Target, a CHAD domain-containing protein from Gammaproteobacteria (possibly one domain of it): MSDFIEHCLGRVLALQVRLYACQARLADCTDTEALHDLRIALRQLRSLLRPLRGLPAVDALEQGAAVLGRLSGPLRDREVLVAELTRLGLVHLAPADEAQRAAGYVAIASSGELADLMLLLDGWPANWREAARQGQLNDVDKRIRRRLRRQQRQLARALRDPAHDRHRLRLLIKRVRYAAETYPAQSRLSKAVQLRLKRAQSALGDWHDHLQWLAQADALASLGPCRAIWLQALLTAEGRADDALLALYGDLPNAG
Starting binder, a minibinder of 63 residues: MDEDSEEFREELEEILREAENTISFFEKRYRKSPSPGSSESVEEQIEKLIERFENIIENYLRR

Modelled complex:
């Protein structure tokens, strides 16, 4: 078995250890960083698997990670909202019931979705090594290079699209940046381009957060005092996002 | 032994480091507060984690 195939296996297993740690920390209920760390580990697992889609044992594992990501998203969004309200000096407007937050952590830790992901991970070394033994992974490095190049071209096209769909651009920028972090040799992006991707991701993330918080203010009358603040911040974030996208447009292969 | 074996060992060391940090976190945490309100005892949680980590390491070493 090639060292690249064993390297991928080791990376997945290190993430499995991290996921078990996060599960135990969530069950403890008092670790306020466990949910964030769980979602980072899920993102890293998905970024590792995404260019491997279609290979044996990959799609089920990636889907299991995606399902758990969706399950855990609402509680994470609430954590981020509370942090924002704290920053504004408006923490009294937040859902302050610690019992409800603790119950949410326990629910994720004991979820069938996390248990299913762990079962998939437990069986994955045997399935991955069997695929290698059957010759189904022989060109995996070239597959990764080709898939990452395709993602970069998709982003380049979206940057030139007159529709200027910031939601799609945010998604594509995240995919390209995370792929460059996960597979730097295969991504072949310069440090300058990676920095501009990070800046664009941050700006679009800020824009997206304010959209979500405004939606929360529409749904919860108690957040009404935040609407004007968040609307002004949204307009500022849109401008900064557009500037970052323009800078990135000049950096990508088809910018000529 | 080729350079591929060193990358394998580096990944194994990362797995072991994550496992050790997790066990240490729980040991330190529960030395201070032996009744955290969990449905499982501290010793049960630590033993469960150790078994899971041993299985992960064993799966990685098995060829």
């Amino acid at each position: 078995m090639s060292d690249f195939i064993e390297h991928c296996l080791g990376r997945v297993l290190a993430l499995q250890v991290r996921l078990y740690a996060c599960q135990a920390r969530l069950a403890d209920c008092t670790d306020t960083e466990a949910l964030h760390d769980l979602r980072i580990a899920l993102r890293q697992l998905r970024s590792l698997l995404r260019p491997l889609r279609g290979l044996p044992a990959v799609d089920a594992l990636e889907q299991g990670a995606a399902v758990l990501g969706r399950l855990s998203g609402p509680l994470r969004d609430r954590e981020v909202l509370v942090a924002e309200l704290t920053r504004l000096g408006l923490v009294h407007l937040a859902p302050a019931d610690e019992a409800q937050r603790a119950a949410g952590y326990v629910a994720i830790a004991s979820s069938g979705e996390l248990a299913d992901l762990m079962l998939l991970l437990d069986g994955w070394p045997a399935n991955w090594r069997e695929a290698a033994r059957q010759g189904q992974l022989n060109d995996v490095d070239k597959r990764i290079r080709r898939r990452l190049r395709r993602q970069q071209r998709q982003l380049a096209r979206a940057l030139r699209d007159p529709a200027h769909d910031r939601h799609r651009l945010r998604l594509l920028i995240k995919r390209v940046r995370y792929a460059a972090e996960t597979y730097p040799a295969q991504s072949r992006l310069s440090k300058a381009v990676q920095l501009r991707l990070k800046r664009a991701q941050s700006a679009l993330g800020d824009w997206h957060d304010h959209l979500q918080w405004l939606a929360q203010a529409d749904a919860l009358a108690s957040l009404g005092p935040c609407r004007a603040i968040w609307l002004q911040a949204l307009l500022t974030a849109e401008g900064r996002a557009d500037d970052a996208l323009l800078a990135l447009y000049g950096d990508l292969p088809n910018a000529g | 032994m080729d350079e591929d074996s060193e990358e394998f060992r580096e990944e194994l060391e990362e797995i072991l480091r994550e496992a050790e940090n997790t066990i240490s976190f729980f040991e330190k945490r529960y030395r201070k507060s032996p009744s955290p309100g969990s449905s499982e005892s501290v010793e049960e949680q630590i033993e469960k984690l150790i078994e899971r980590f041993e299985n992960i390491i064993e799966n990685y070493l098995r060829r």

CHAD domains are helical and rich in basic residues, and some are known to bind polyphosphate. The site used here is almost entirely helical. Its middle is a mostly nonpolar strip made by the target's L9, G10, L13, A14, V17, Y20, A21 and A24, with Q16 and Q23 alongside. Charged residues lie around it: E6, R11, R18, R25, D28, D122 and R129.

The starting binder laid two helices on this surface. From helix 1, I15 packed on the target's L13 and A14, T22 on A21, and F25 and F26 on R25, with F26 also on A24. E18 formed a salt bridge with R18, and R29 formed one with D28. From helix 2, L49, F53, I56 and Y60 covered the nonpolar strip, while R52 packed on Y20 and hydrogen-bonded to Q23. Not everything fitted well: the binder's D4 and E7 sat close to the target's D3, which has the same charge.

All structures and effects below are computed, not measured: each variant was modelled in complex with the target, and its interface score was compared with that of the best design so far.

The first variant carried E18D/F53I/I56T, one replacement on helix 1 and two on helix 2. It scored below the starting design, which remained the best design so far. E18 had packed on the target's V17 and bridged to R18, F53 had packed on V17, and I56 had touched L13, Q16, V17 and Y20. The variant gave no reliable placement, so its new contacts cannot be read. All three side chains became smaller, and I56T also put a polar group against a nonpolar patch; lost packing is a likely reason, though the three effects cannot be separated.

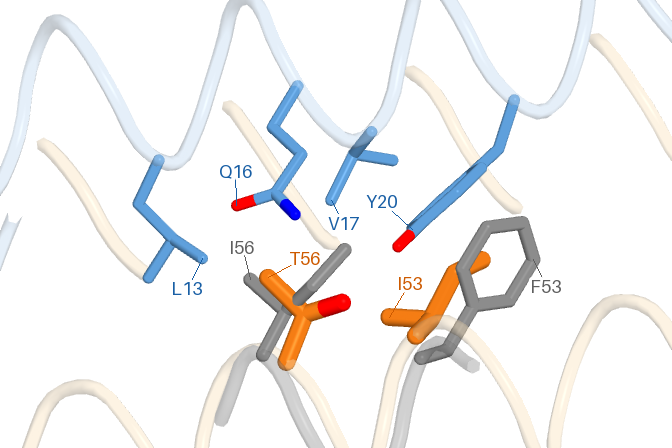
Close-up of I56T and F53I, with the old side chains in gray, the new ones in orange and the target's L13, Q16, V17 and Y20 in blue. Dashes in these pictures mark polar contacts in a single prediction; the text counts only contacts that most of the models share.

The next variant, F8Y/E11M/S41F, was superior by the score and became the best design so far. E11, on helix 1, had hydrogen-bonded to the target's H7 and packed on H7 and G10. M11 gave up the hydrogen bond but packed on H7, G10 and R11. At the start of helix 2, S41 had made no lasting contact, whereas F41 packed on A27 and D28. Y8 made no lasting contact in this model. The added nonpolar surface at 11 and 41 probably helped, but the variant does not show how much each replacement gave.

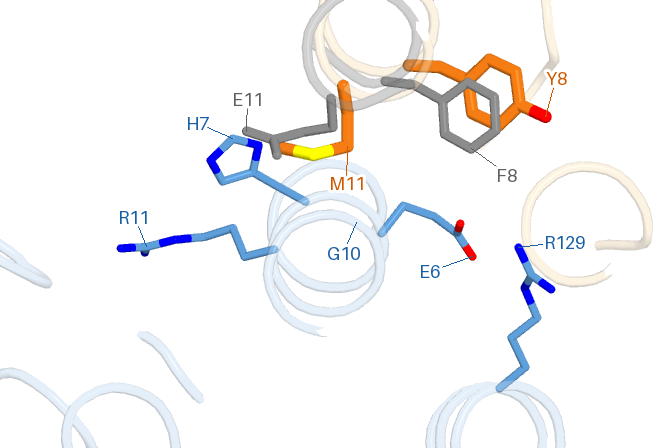
Close-up of E11M and F8Y, with the target's E6, H7, G10, R11 and R129.

R52K/I56K/R63K then put three lysines at the helix 2 end of the binder. The predicted effect was strongly negative, and the design with Y8, M11 and F41 was kept. R52 had packed on the target's Y20 and hydrogen-bonded to Q23, I56 had packed on L13, Q16, V17 and Y20, and R63 had sat near R129, a like charge. No dependable pose came back. Two of the replacements kept their charge, while I56K set a new one against a largely nonpolar patch, so I56K is the likeliest source of trouble, though not a proven one.

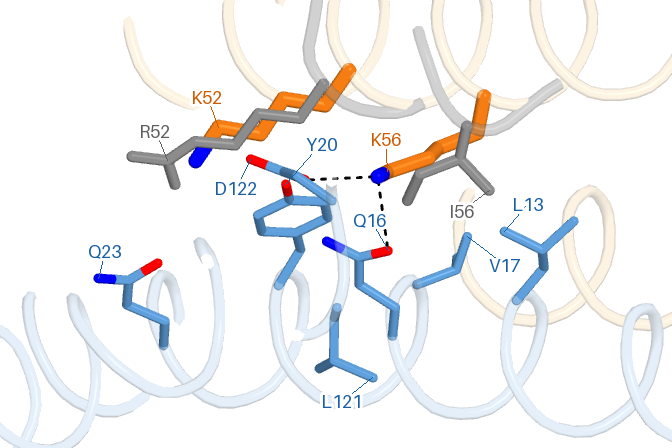
Close-up of I56K and R52K, with the target's L13, Q16, V17, Y20, Q23, L121 and D122.

E7M/T22P/F41L/L49A was predicted to weaken binding by a large margin, and the best design so far did not change. E7 had sat near the target's D3, a like charge, so removing it might have looked harmless. The other three sites had been packing: T22 on A21, F41 on A27 and D28, and L49 on Y20 and A24. The model could not place the variant with confidence. Proline tends to disrupt a helix, and T22P fell within helix 1, which may explain much of the loss; the smaller side chains at 41 and 49 may have added to it.

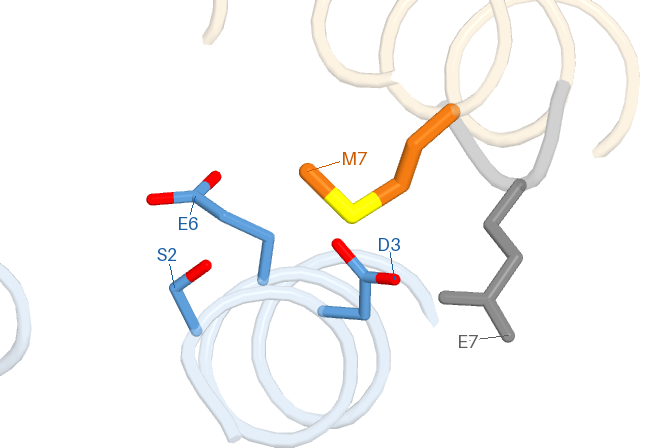
Close-up of E7M, with the target's S2, D3 and E6.

I15T/F26W/R29K/F53L came next and scored far below the best design so far, which was retained. I15 had packed on the target's G10, L13 and A14, F26 on A24 and R25, and F53 on V17, while R29 had bridged to D28 and hydrogen-bonded to T30. The new complex had no trustworthy pose. K29 kept the positive charge and W26 kept an aromatic ring, so loss of charge or aromaticity at those two sites cannot be the reason. Beyond that, four simultaneous replacements leave the cause open.

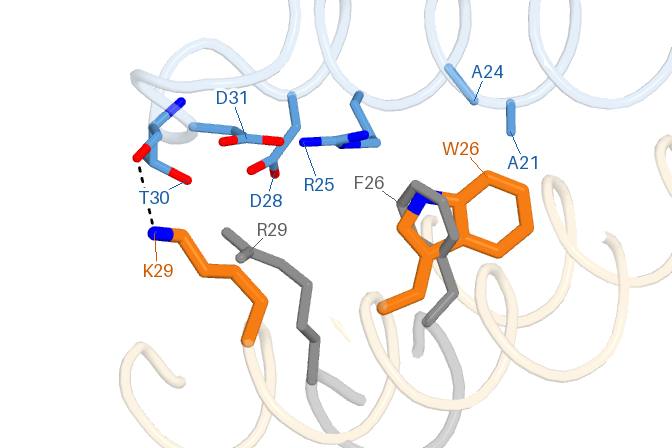
Close-up of R29K and F26W, with the target's A21, A24, R25, D28, T30 and D31.

I15Q was tested alone, which makes it easier to interpret. It was far inferior by the score, and I15 stayed. The isoleucine had packed on the target's G10, L13 and A14; with glutamine, the pose was no longer dependable. The probable reason is polarity: an amide gains little from a patch that offers mainly nonpolar surface.

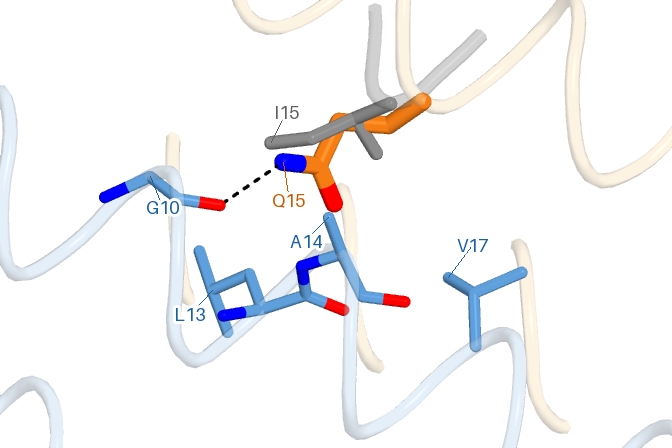
Close-up of I15Q, with the target's G10, L13, A14 and V17.

E18Q/R29L/I56T had a negative predicted effect, though not a large one, and was not carried forward. Here the pose held, so the contacts can be compared. Q18 still packed on the target's V17 and R18. L29 packed on D28 but lost the salt bridge to it and the hydrogen bond to T30. T56 kept L13 and V17 but lost Q16 and Y20. Elsewhere, L49 let go of A24. The lost charge pairing at 29 and the reduced packing at 56 both fit the result, and neither can be singled out.

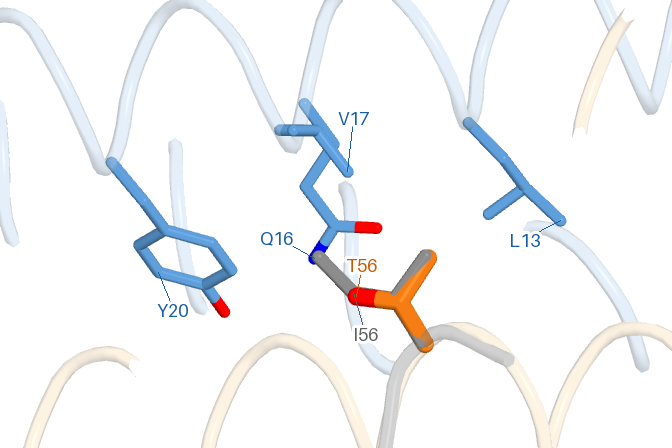
Close-up of I56T, with the target's L13, Q16, V17 and Y20.

I15T/S38R/R52I/R62K was predicted to strengthen binding by a large margin and became the best design so far. The binder shifted on the target. T15 now packed on A14 and V17, and I52 replaced R52's contacts with packing on Q16, V17 and Y20. R38 and K62 made no lasting contact. Y8, idle before, packed on H7 and G10, and its side chain hydrogen-bonded to the backbone of E6. E7 was no longer crowded by D3, although M11 lost H7 and E18 lost V17. The nonpolar I52 suits its neighbours and may have driven the gain, but the shift blurs the credit. I15T had also been part of a much poorer variant, so its effect seems to depend on its surroundings.

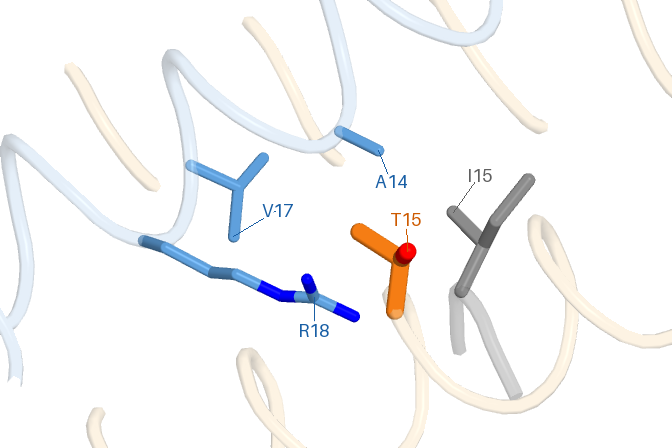
Close-up of I15T, with the old binder laid onto the new pose and the target's A14, V17 and R18 drawn.

On this new design, Y8F/L12W/Q45S scored far below its parent and was dropped. Y8 had held the hydrogen bond to the backbone of the target's E6 and packed on H7 and G10, L12 had packed on G10, and Q45 on Y20 and Q23. No firm placement emerged. Phenylalanine has no hydroxyl with which to keep Y8's hydrogen bond, and that may have counted, but the bulk of W12 and the short S45 are equally open to suspicion.

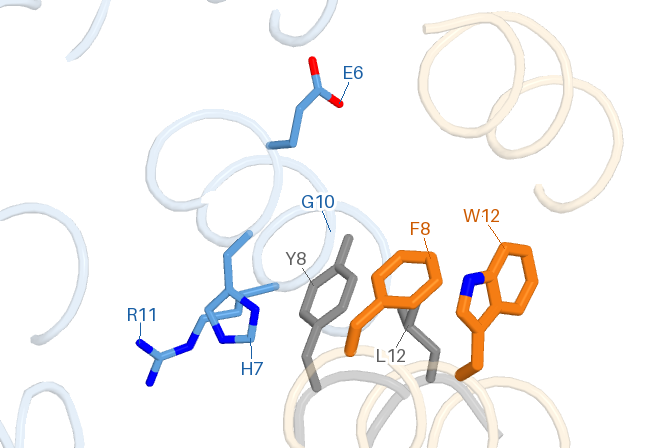
Close-up of Y8F and L12W, with the target's E6, H7, G10 and R11.

For F25L/R38L/Q45R, the predicted effect was again negative and large, so the parent design stood. F25 had packed on the target's T30 and Q45 on Y20 and Q23, while R38 had touched nothing steadily. The model settled on no clear pose. Leucine at 25 gave up an aromatic ring, and Q45R brought a charge to a site beside Y20; the contacts do not show which mattered.

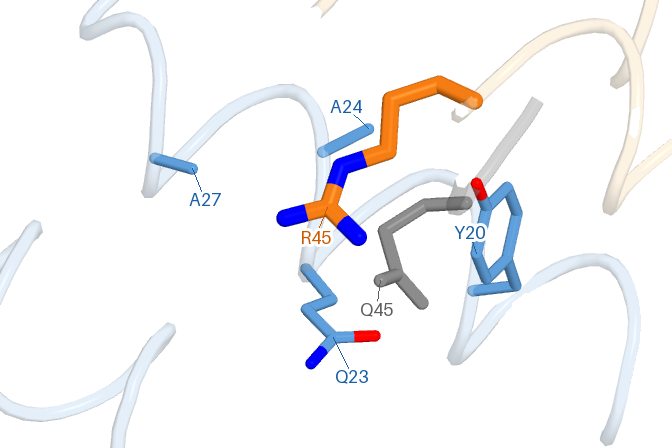
Close-up of Q45R, with the target's Y20, Q23, A24 and A27.

E6K/F41E/V42L was far inferior by the score and was set aside. The pose shifted, and none of the three new side chains held a lasting contact. K6 simply replaced another idle residue, but F41 had packed on the target's Q23, A27 and A109, and V42 on D28. Y8 also lost its hydrogen bond to the backbone of E6. There were gains, including a salt bridge from K48 to D122, yet they did not make up the difference. The charged E41 probably could not replace the packing of an aromatic ring.

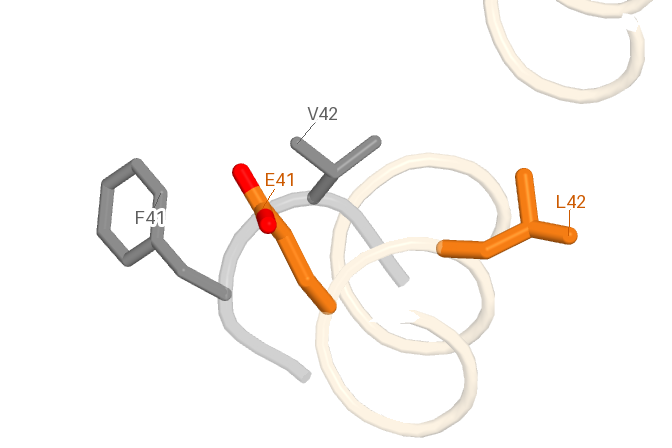
Close-up of F41E and V42L, with the old binder laid onto the new pose and no target residue close enough to be drawn.

K48F/L49S/Y60E, all on helix 2, was predicted to bind much more weakly, and the best design so far was kept. K48 had packed on the target's Y20, L49 on V17 and Y20, and Y60 on L9, G10 and L13 with a hydrogen bond to R129. The variant's pose was too uncertain to read. An acid at 60 might have been drawn to R129, but it would also have faced L9 and L13. With L49S removing nonpolar surface nearby, lost packing is a reasonable inference for the group.

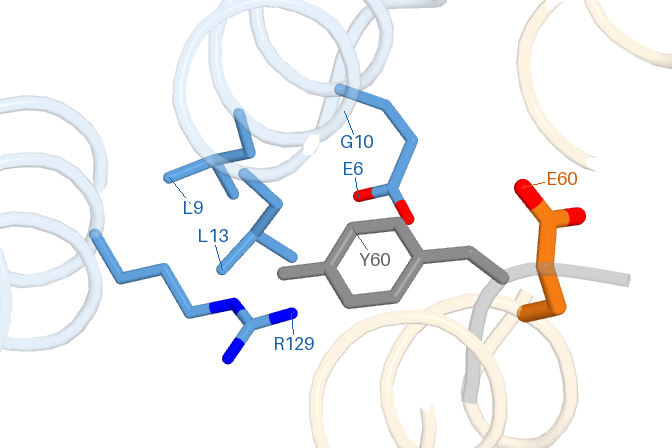
Close-up of Y60E, with the variant laid onto the earlier design's pose and the target's E6, L9, G10, L13 and R129 drawn.

I56R was a single replacement, and it scored far below the best design so far, which kept its isoleucine. In the shifted pose I56 packed on the target's L13 alone, yet replacing it left the model without a convincing complex. A long, charged side chain is a poor match for a leucine, which is the likely reason.

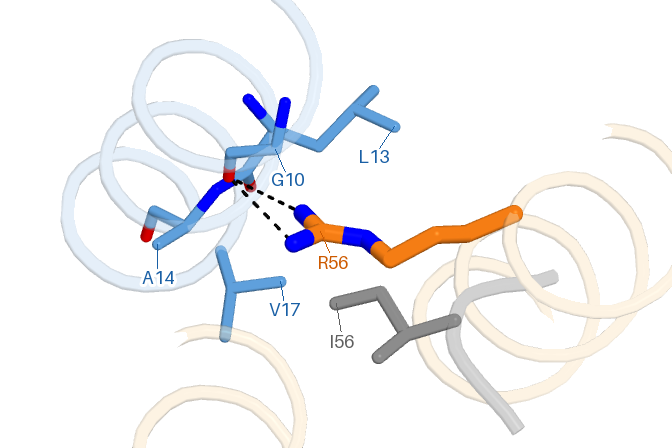
Close-up of I56R, with the target's G10, L13, A14 and V17.

M11Q/R38K/K48E/Y60F also had a strongly negative predicted effect and was rejected. M11 had packed on the target's R11, K48 on Y20, and Y60 on L9, G10 and L13 while hydrogen-bonding to R129. R38 had no lasting contact to lose. The variant could not be placed reliably. F60 kept the ring but not the hydroxyl, so the loss of that hydrogen bond may have contributed, alongside the reversed charge at 48 and the more polar side chain at 11.

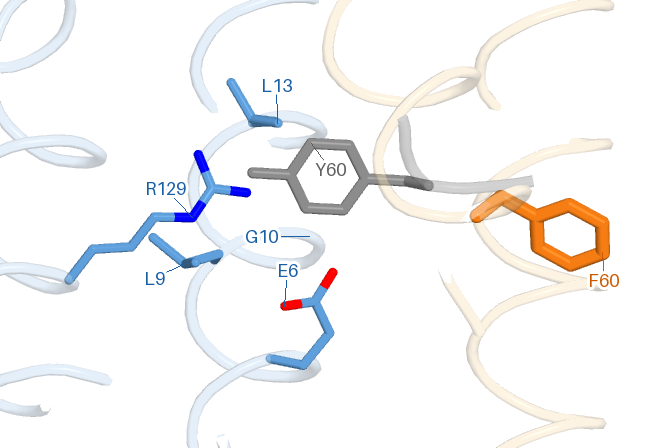
Close-up of Y60F, with the variant laid onto the earlier design's pose and the target's E6, L9, G10, L13 and R129 drawn.

R29H/R38Q/F41L/L49V was predicted to weaken binding greatly, so nothing was carried forward. The binder took up a different pose. H29 packed on the target's R25 and no longer bridged to D28, L41 lost the contacts F41 had made with Q23, A27 and A109, and V49 met L13 and A14 in place of V17 and Y20. Q38 made only fleeting contacts. The missing salt bridge and ring contacts offer a plausible account, but with the whole binder moved, no single replacement can be blamed.

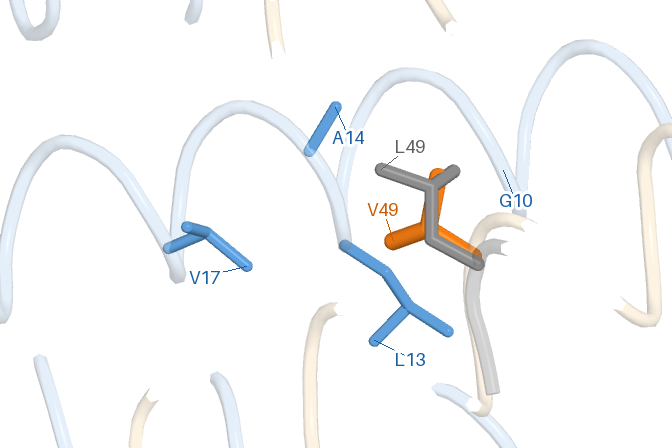
Close-up of L49V, with the old binder laid onto the new pose and the target's G10, L13, A14 and V17 drawn.

M11I/F41R/K48P/I52V was inferior by the score, by a plain rather than a large margin, and the best design so far held. I11 packed on the target's G10 and R11, and P48 still packed on Y20. V52, one carbon shorter than isoleucine, kept Q16 and Y20 but lost V17. R41 only grazed A27, where F41 had packed on Q23, A27 and A109. Y8 lost its hydrogen bond to the backbone of E6. The weaker packing at 41 is the clearest local loss, though not an isolated one.

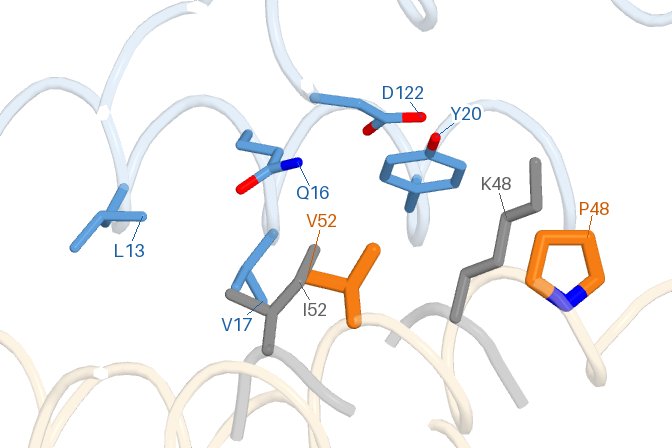
Close-up of I52V and K48P, with the target's L13, Q16, V17, Y20 and D122.

Q45I, made alone, scored above the best design so far and took its place. Q45 had packed on the target's Y20 and Q23; I45 kept both and added A24. Around it, E18 regained V17, I52 reached L13, and K48 formed a salt bridge with D122. The improvement belongs to this one replacement, and a nonpolar side chain beside Y20 and A24 is a sensible explanation for it.

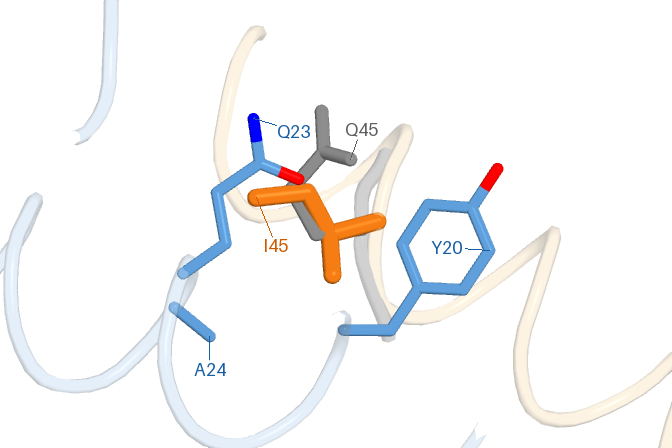
Close-up of Q45I, with the target's Y20, Q23 and A24.

This last variant was the best design overall, predicted to bind far more strongly than the starting one. It combined F8Y, E11M, I15T, S38R, S41F, Q45I, R52I and R62K.

Final binder: MDEDSEEYREMLEETLREAENTISFFEKRYRKSPSPGRSEFVEEIIEKLIEIFENIIENYLKR

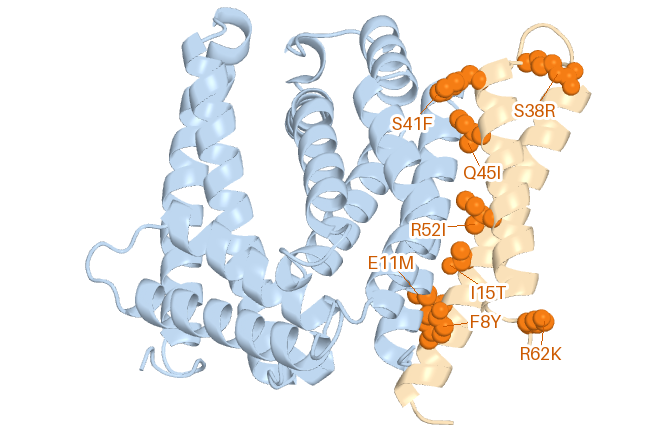
The whole final complex, with the target in pale blue, the binder in pale orange and the side chains that differ from the start as orange spheres.

What the predictions favor, above all, is a nonpolar ridge on helix 2 facing the target's L13, V17, Y20 and A24. Isoleucine at 45 has the clearest support for a gain, since it was tested alone. Isoleucine at 56 is also well supported: arginine alone was much worse, and threonine and lysine appeared only in poorer variants. Isoleucine at 52 and leucine at 49 fit the same pattern, but their alternatives were always tested in company.

At the ends of the ridge, the predictions favor aromatic side chains. F41 packs on A27 and A109, and variants with leucine, glutamate or arginine there all scored lower. Y60 combines packing on L9, G10 and L13 with a hydrogen bond to R129, and Y8 pairs packing on H7 and G10 with a hydrogen bond to the backbone of E6. Phenylalanine at either tyrosine position appeared only in much poorer variants, always alongside other replacements.

Charge appears useful at the rim, where it meets its opposite: R29 with D28, E18 with R18 and K48 with D122. Position 15 calls for care, because glutamine alone was much worse while threonine appeared in both a much poorer and a much better variant. The predictions advise against charged side chains facing L13, and they give reason for caution about proline within the helices and about trimming several packing residues at once.